The starting design is a 63-residue minibinder that lays its third and fourth helices against a patch of loops on its target, the 2,3,4,5-tetrahydropyridine-2,6-dicarboxylate N-acetyltransferase-like protein of Thauera aromatica. All structures and binding effects described here are predicted by computation, and none is measured.

The target sequence, possibly a single domain of the protein: MGITLHPSAIVDDGAQIGDGSRIWHFAHVCAGARIGQGVSLGQNVFVGNKVVIGDHCKIQNNVSVYDNVTLEEGVFCGPSMVFTNVYNPRALVERKNEYRDTLVKKGATLAGC

The starting binder: SIERLVRDYARNGASVRNLARAARELRRRGMVSRHQADMLIDYAENGAPVVYYIDAAQFLARQ

A model of the two together, with the target as the first chain:
Amino acid sequence: MGITLHPSAIVDDGAQIGDGSRIWHFAHVCAGARIGQGVSLGQNVFVGNKVVIGDHCKIQNNVSVYDNVTLEEGVFCGPSMVFTNVYNPRALVERKNEYRDTLVKKGATLAGC
Amino acid sequence: SIERLVRDYARNGASVRNLARAARELRRRGMVSRHQADMLIDYAENGAPVVYYIDAAQFLARQ
């Protein structure tokens, strides 16, 4: 079975991706990412270093799953949805070390807006 | 060609329905497997521009 990796995608050395997963155009999977079986990463999806994605998740186009996000199995992330995990967000201040852990329980649907 | 077939099916819009019909026709013609057609239908649901769908179909057909 193996993975389907489009040549335009970048999977950093060290990333773990389960069989049956599909990684499409311009996706970027960081070295620390742990991705299960049968996962679909759409066009231009980003997966960060401290991310766990369970089996059979579908991450639609342009979604960034950045550090400290854990998706349990069967999670659906709609196109261009945004995780809002900055502890106290402000537009003009960088707050990288204030990220919160995010757990999305199995079977959840996250629609983009 | 795969591109012509897809563009014909999508001439009135690259809807998920139209792209799914294109994927099923590619399967009927033996150009992609059933599994590959299912992957294309799943990809169509992502809403990417049709050029990426066409490239995905061409990529899968070479596998």

Helix 3 meets a polar stretch of the target that includes Arg22, Ser40, Lys58, Gln60 and Asn61. Helix 4 lies against a ring-rich surface formed by the target's His6, Pro7, Trp24, His25 and Phe26. Each variant is built on the current lead, initially this design, and compared with it. Substitutions are always in the binder, and the partners they touch belong to the target.

The first variant combines Asn46Ser and Ala56Phe. Asn46, in helix 3, hydrogen-bonds to Gln60 and Asn61, while Ala56, in helix 4, rests on Trp24. Predicted binding is reduced, and no reliable pose emerges. Serine may be too short to reach the old partners, or phenylalanine too large for the space beside Trp24.

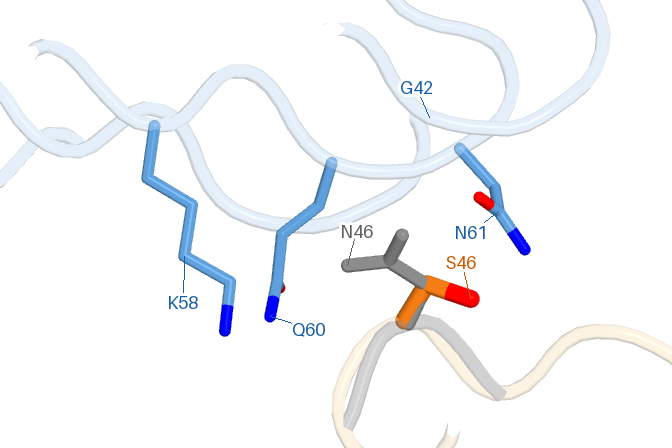
Asn46Ser, laid onto the earlier pose near Lys58, Gln60 and Asn61, with the old side chain in gray, the new one in orange and target residues in blue. Only one of the repeated predictions is pictured each time, with dashes for its possible hydrogen bonds; the text goes by what most predictions agree on, which may be fewer bonds.

Asp55Phe replaces a helix 4 carboxylate that hydrogen-bonds to His6 and His25. The variant comes out behind in the prediction and cannot be placed with confidence. A phenyl ring offers neither histidine a comparable bond, which probably accounts for the loss.

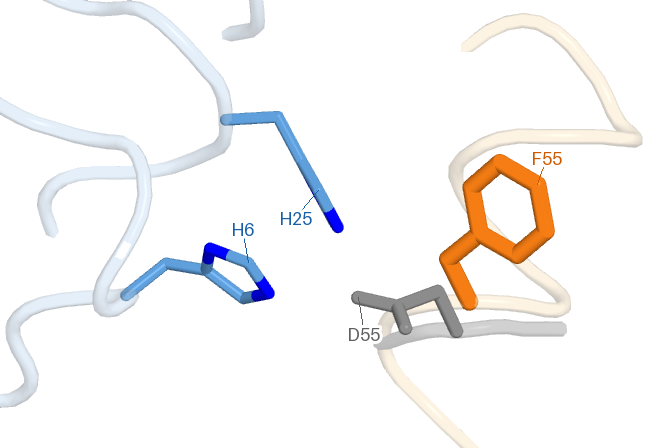
Asp55Phe beside the target's His6 and His25.

Asp55Glu lengthens the same histidine-bound side chain by a methylene group. Predicted binding is essentially unchanged, and the starting design remains the lead. Glutamate keeps the bonds to both histidines and adds packing against His6, while contacts shift around the binder's Asp42 and Asn46. The carboxylate seems to matter more than its exact reach.

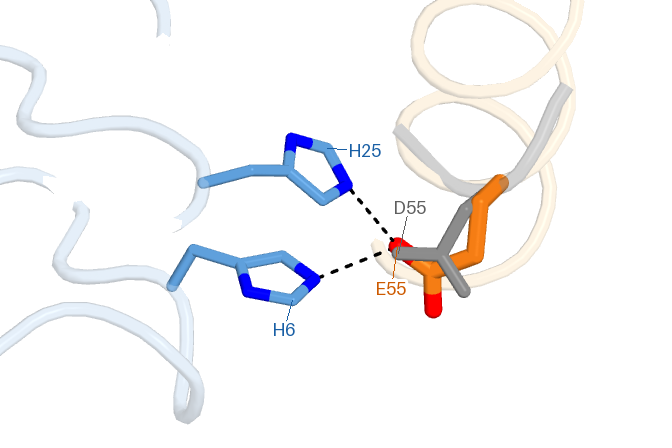
Asp55Glu with His6 and His25 of the target.

Asp42Tyr and Tyr43Arg alter neighbors in helix 3. Asp42 forms salt bridges with Arg22 and Lys58 and a hydrogen bond with Ser40; Tyr43 lies against Trp24 and His25 and hydrogen-bonds to the latter. The pair is predicted to impair binding, leaving no dependable pose. Removing an acid and adding a base near positive target residues is plausibly unfavorable, though the lost ring could matter as well.

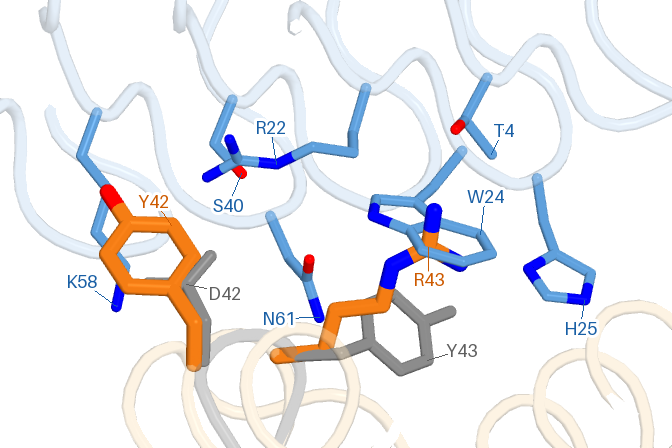
Asp42Tyr and Tyr43Arg, laid onto the earlier pose near Arg22, Trp24, His25, Ser40 and Lys58.

Met39Trp, Asn46Asp, Ala48Leu and Asp55Pro come together. Met39, in helix 3, touches Thr4 and Arg22, and Ala48, in the following loop, only grazes Gln43 and Asn61. Asn46 and Asp55 make the hydrogen bonds already described. This variant scores below the lead, and its placement is uncertain. Proline is a suspect, since it removes the carboxylate and can distort helix 4, but the effects cannot be separated.

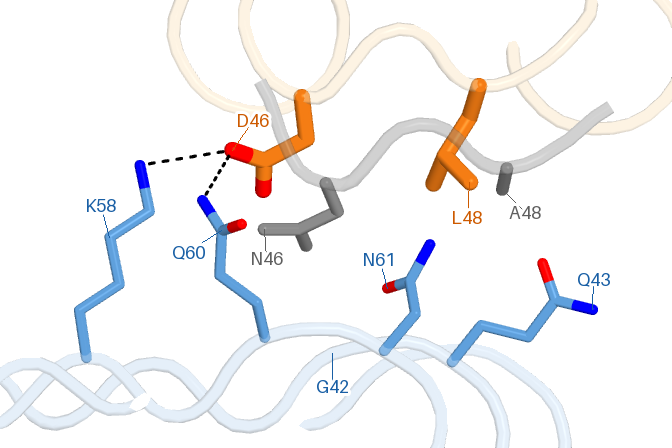
Asn46Asp and Ala48Leu near the target's Gln43, Lys58, Gln60 and Asn61.

Asn46Tyr and Leu60Trp put large rings in place of the amide bonded to Gln60 and Asn61 and the helix 4 leucine that leans on Trp24. Predicted binding is reduced. Without a trustworthy pose, crowding at either site is only a possible explanation.

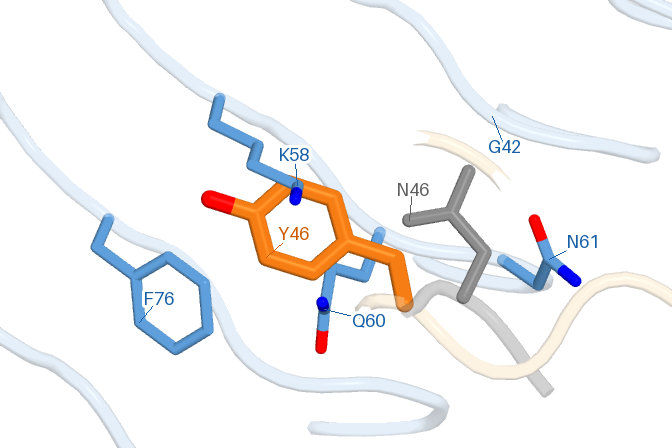
Asn46Tyr, laid onto the earlier pose near Lys58, Gln60, Asn61 and Phe76.

Asn46Met exchanges that same amide, with its bonds to Gln60 and Asn61, for a flexible nonpolar chain. The variant comes out ahead in the prediction and becomes the current lead. Met46 nestles against Ser40 and Gln60, and the binder's Tyr52 gains a backbone hydrogen bond to His25, although Glu45 loses its salt bridge to Lys58 and Asp42 loses some contact with that lysine. A pliable chain may fit here while avoiding the cost of stripping water from an amide.

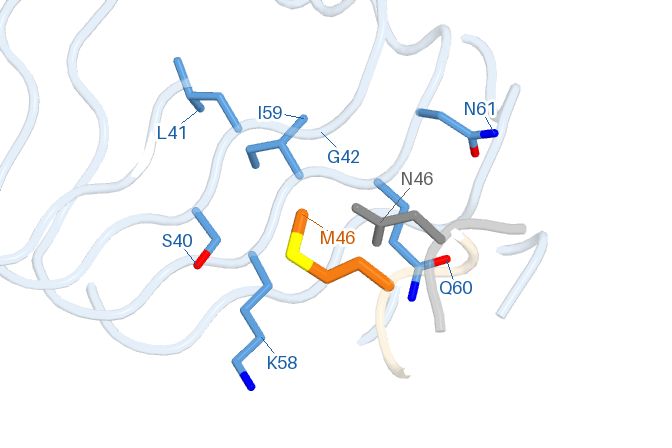
Asn46Met among the target's Ser40, Lys58, Gln60 and Asn61.

Phe59Trp enlarges a helix 4 ring that sits on His6 and Pro7. Predicted binding stays about level, and the substitution is set aside. The indole extends to Thr4, Leu5 and Trp24, but the binder's Leu60 loses its own contact with Trp24, so gain and loss may cancel.

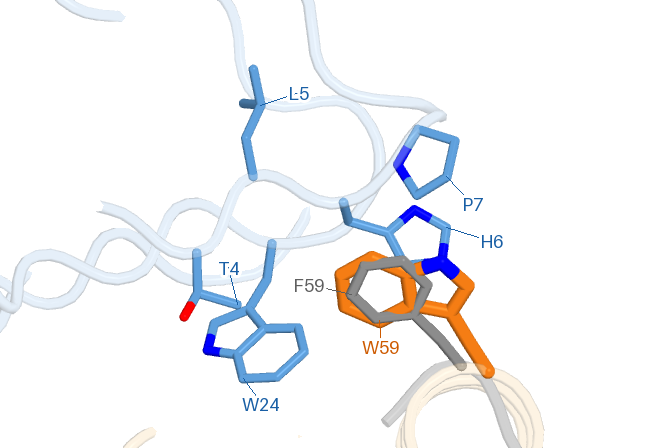
Phe59Trp against Thr4, Leu5, His6, Pro7 and Trp24.

Tyr43His puts a smaller ring where tyrosine covers Trp24 and hydrogen-bonds to His25. It is predicted to impair binding, and the complex has no well-defined pose. Histidine probably supplies neither the surface of tyrosine nor the reach of its hydroxyl.

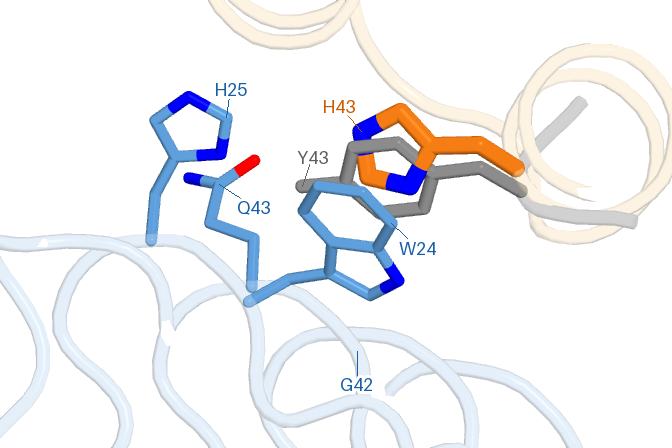
Tyr43His near the target's Trp24, His25 and Gln43.

Tyr43Phe with Asp55Glu changes the tyrosine lying on Trp24 and His25 and the aspartate bridging His6 and His25. The combination scores below the lead. Phe43 preserves the packing but cannot hydrogen-bond to His25, and the binder's Tyr52 also loses its backbone bond to that residue, although Glu45 regains its salt bridge to Lys58. Glu55 retains its histidine bonds and made little difference alone in the starting design, so the missing hydroxyl is the likelier cause.

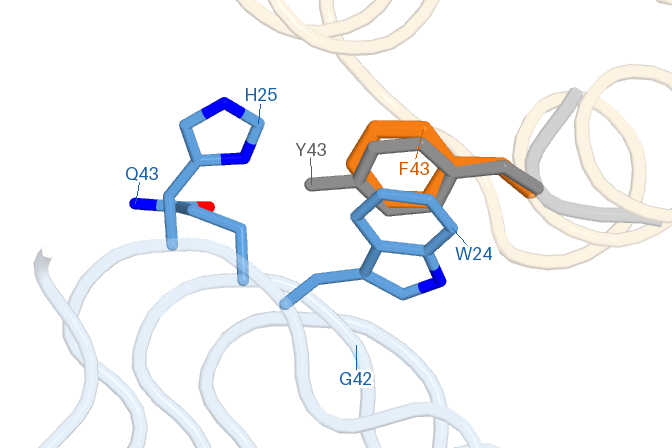
Tyr43Phe beside Trp24, His25 and Gln43.

Tyr43Leu, Glu45Pro, Asp55Met and Ala56Leu are applied together. Tyr43 and Asp55 both bond to His25, Glu45 in helix 3 has a backbone hydrogen bond with Gln60, and Ala56 touches Trp24. Predicted binding is sharply reduced, with no credible pose. The variant strips polar partners from His25, adds bulk near Trp24 and puts proline in a helix, any of which could contribute.

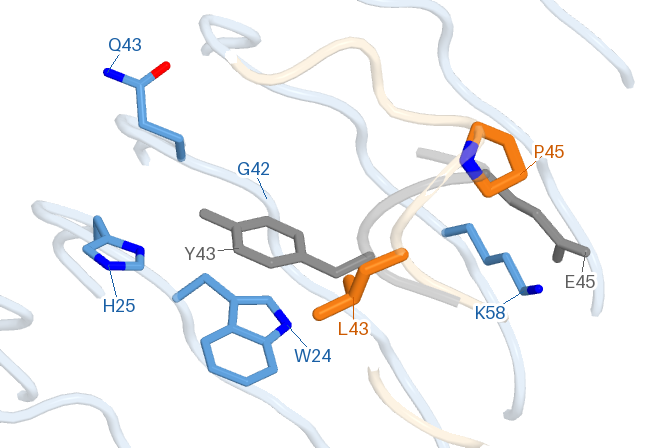
Tyr43Leu and Glu45Pro, laid onto the earlier pose near Trp24, His25, Gln43 and Lys58.

Asp42Glu and Glu45Asp lengthen one acid and shorten another. In the current lead, Asp42 engages Ser40 and Lys58, and Glu45 has only its backbone bond with Gln60. Predicted binding is improved, and both substitutions are carried forward. Glu42 keeps its partners and adds a salt bridge to Arg22, while Asp45 preserves the backbone bond. The longer reach at position 42 is a reasonable explanation, though neither change is tested alone.

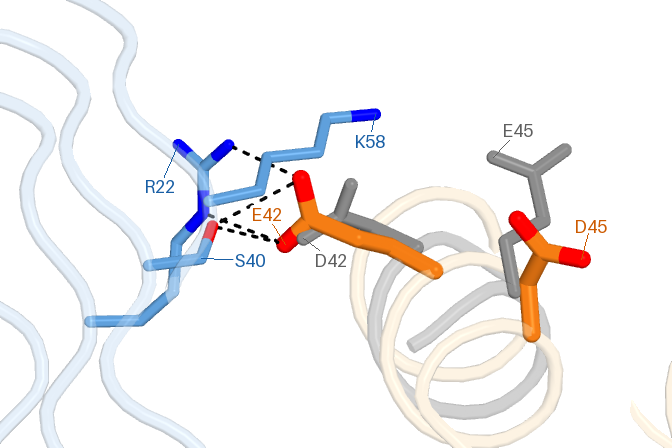
Asp42Glu and Glu45Asp with the target's Arg22, Ser40 and Lys58.

Leu60Phe makes an aromatic residue of the leucine that leans on Trp24. The variant falls behind in the prediction. Phe60 keeps that contact and reaches Thr4 too, so the contacts do not explain the decline.

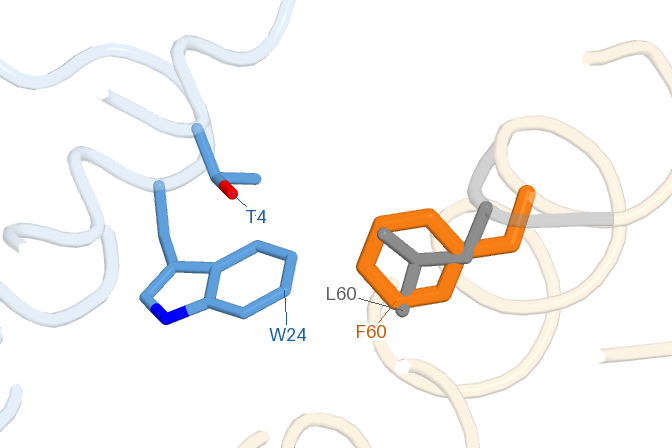
Leu60Phe next to Thr4 and Trp24 of the target.

Met46His and Ala56Tyr replace the methionine lying on Ser40 and Gln60 and the alanine facing Trp24. This pair scores far below the lead and yields no convincing pose. A rigid, polar ring may fit poorly where methionine lay, and tyrosine may collide with Trp24.

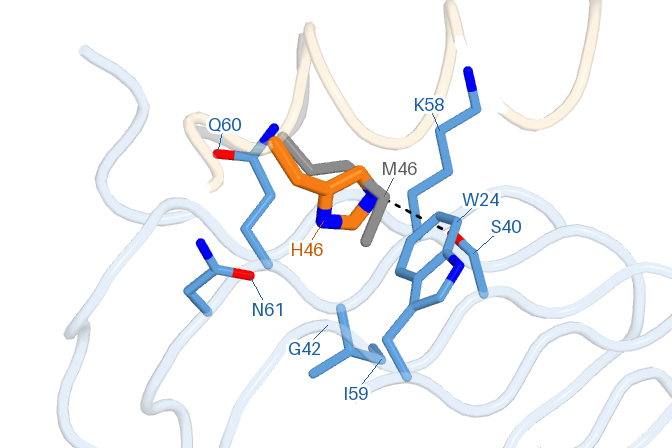
Met46His near the target's Ser40, Lys58, Gln60 and Asn61.

Phe59Trp and Leu60Phe are now combined, replacing the ring on His6 and Pro7 and the leucine on Trp24. Together they are predicted to improve binding, and the variant takes over as lead. Trp59 spans Thr4 through Pro7, Phe60 covers Thr4 and Trp24, and the binder's Met39 also comes to touch Trp24. Neither substitution helped separately, although Phe59Trp was tried on an earlier lead. The rings appear to complement each other, with tryptophan now leaving Trp24 to its neighbor.

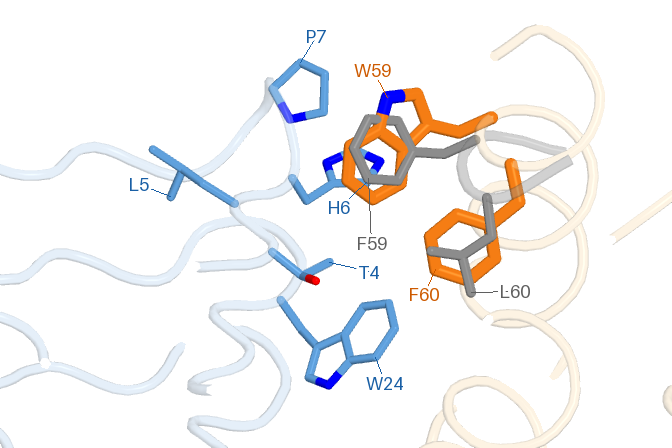
Phe59Trp and Leu60Phe against Thr4, Leu5, His6, Pro7 and Trp24.

His35Asn, Met39Leu, Pro49Tyr and Val50Leu run from helix 3 into helix 4. His35 and Val50 have no persistent target contact, Met39 touches Thr4, Arg22 and Trp24, and Pro49, in the loop, just brushes Gln43 and Asn61. The variant scores above the lead in predicted binding, and all its substitutions are kept. Tyr49 lies against Gln43 and makes a backbone hydrogen bond with it, and the binder's Tyr43 also gains contact there. Leu39 retains only Arg22, Ala56 loses touch with Trp24, and Asn35 and Leu50 make no lasting contact. Closer engagement of Gln43 may explain the gain, but no substitution is isolated.

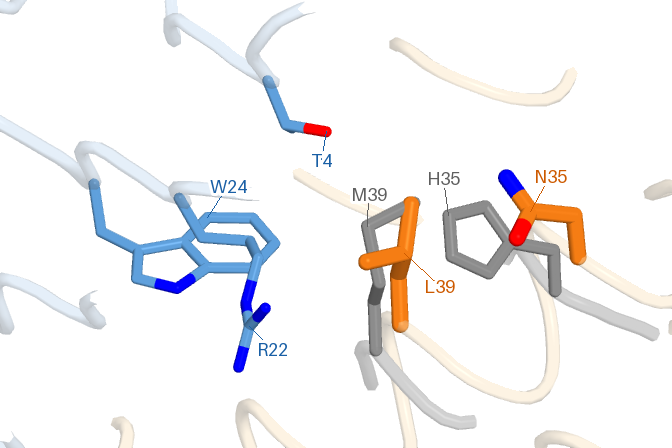
Met39Leu and His35Asn, with the target's Thr4, Arg22 and Trp24.

This variant is the best overall, far ahead of the starting design in predicted binding and with a confidently modelled interface. It carries His35Asn, Met39Leu, Asp42Glu, Glu45Asp, Asn46Met, Pro49Tyr, Val50Leu, Phe59Trp and Leu60Phe.

The final binder: SIERLVRDYARNGASVRNLARAARELRRRGMVSRNQADLLIEYADMGAYLVYYIDAAQWFARQ

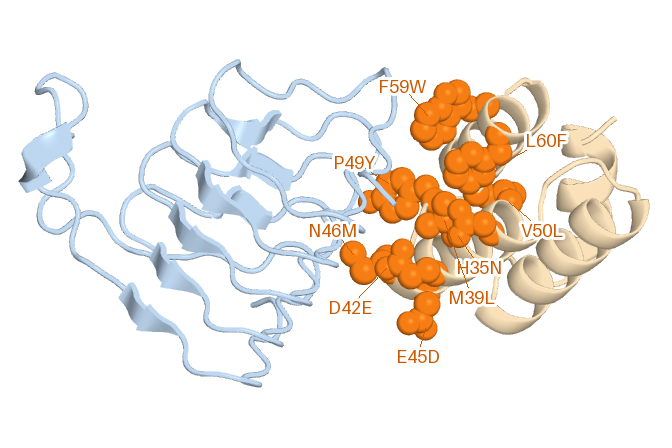
The whole final complex, with the target in pale blue, the binder in pale orange and side chains that differ from the start as orange spheres.

For this target, the predictions favor a binder that surrounds His25 with hydrogen-bonding partners: tyrosine at position 43, Tyr52 through a backbone bond, and an acid of either length at 55, which also engages His6. They favor an acid at 42, with glutamate reaching the target's Arg22 and Ser40, and a flexible nonpolar methionine at 46 against Ser40, Lys58 and Gln60. Tryptophan at 59 and phenylalanine at 60 are favored as a pair, covering the target's Thr4 to Pro7 and Trp24. Tyrosine at 49, against Gln43, belongs to the best design, though its separate value is unknown.

The predictions discourage replacing the tyrosine at 43, removing the carboxylate at 55, or introducing phenylalanine at 60 without tryptophan at 59. Bulky residues at 56, rings at 46 and prolines within the helices also appear unfavorable, but these occur only alongside other substitutions, so the case against each is weaker.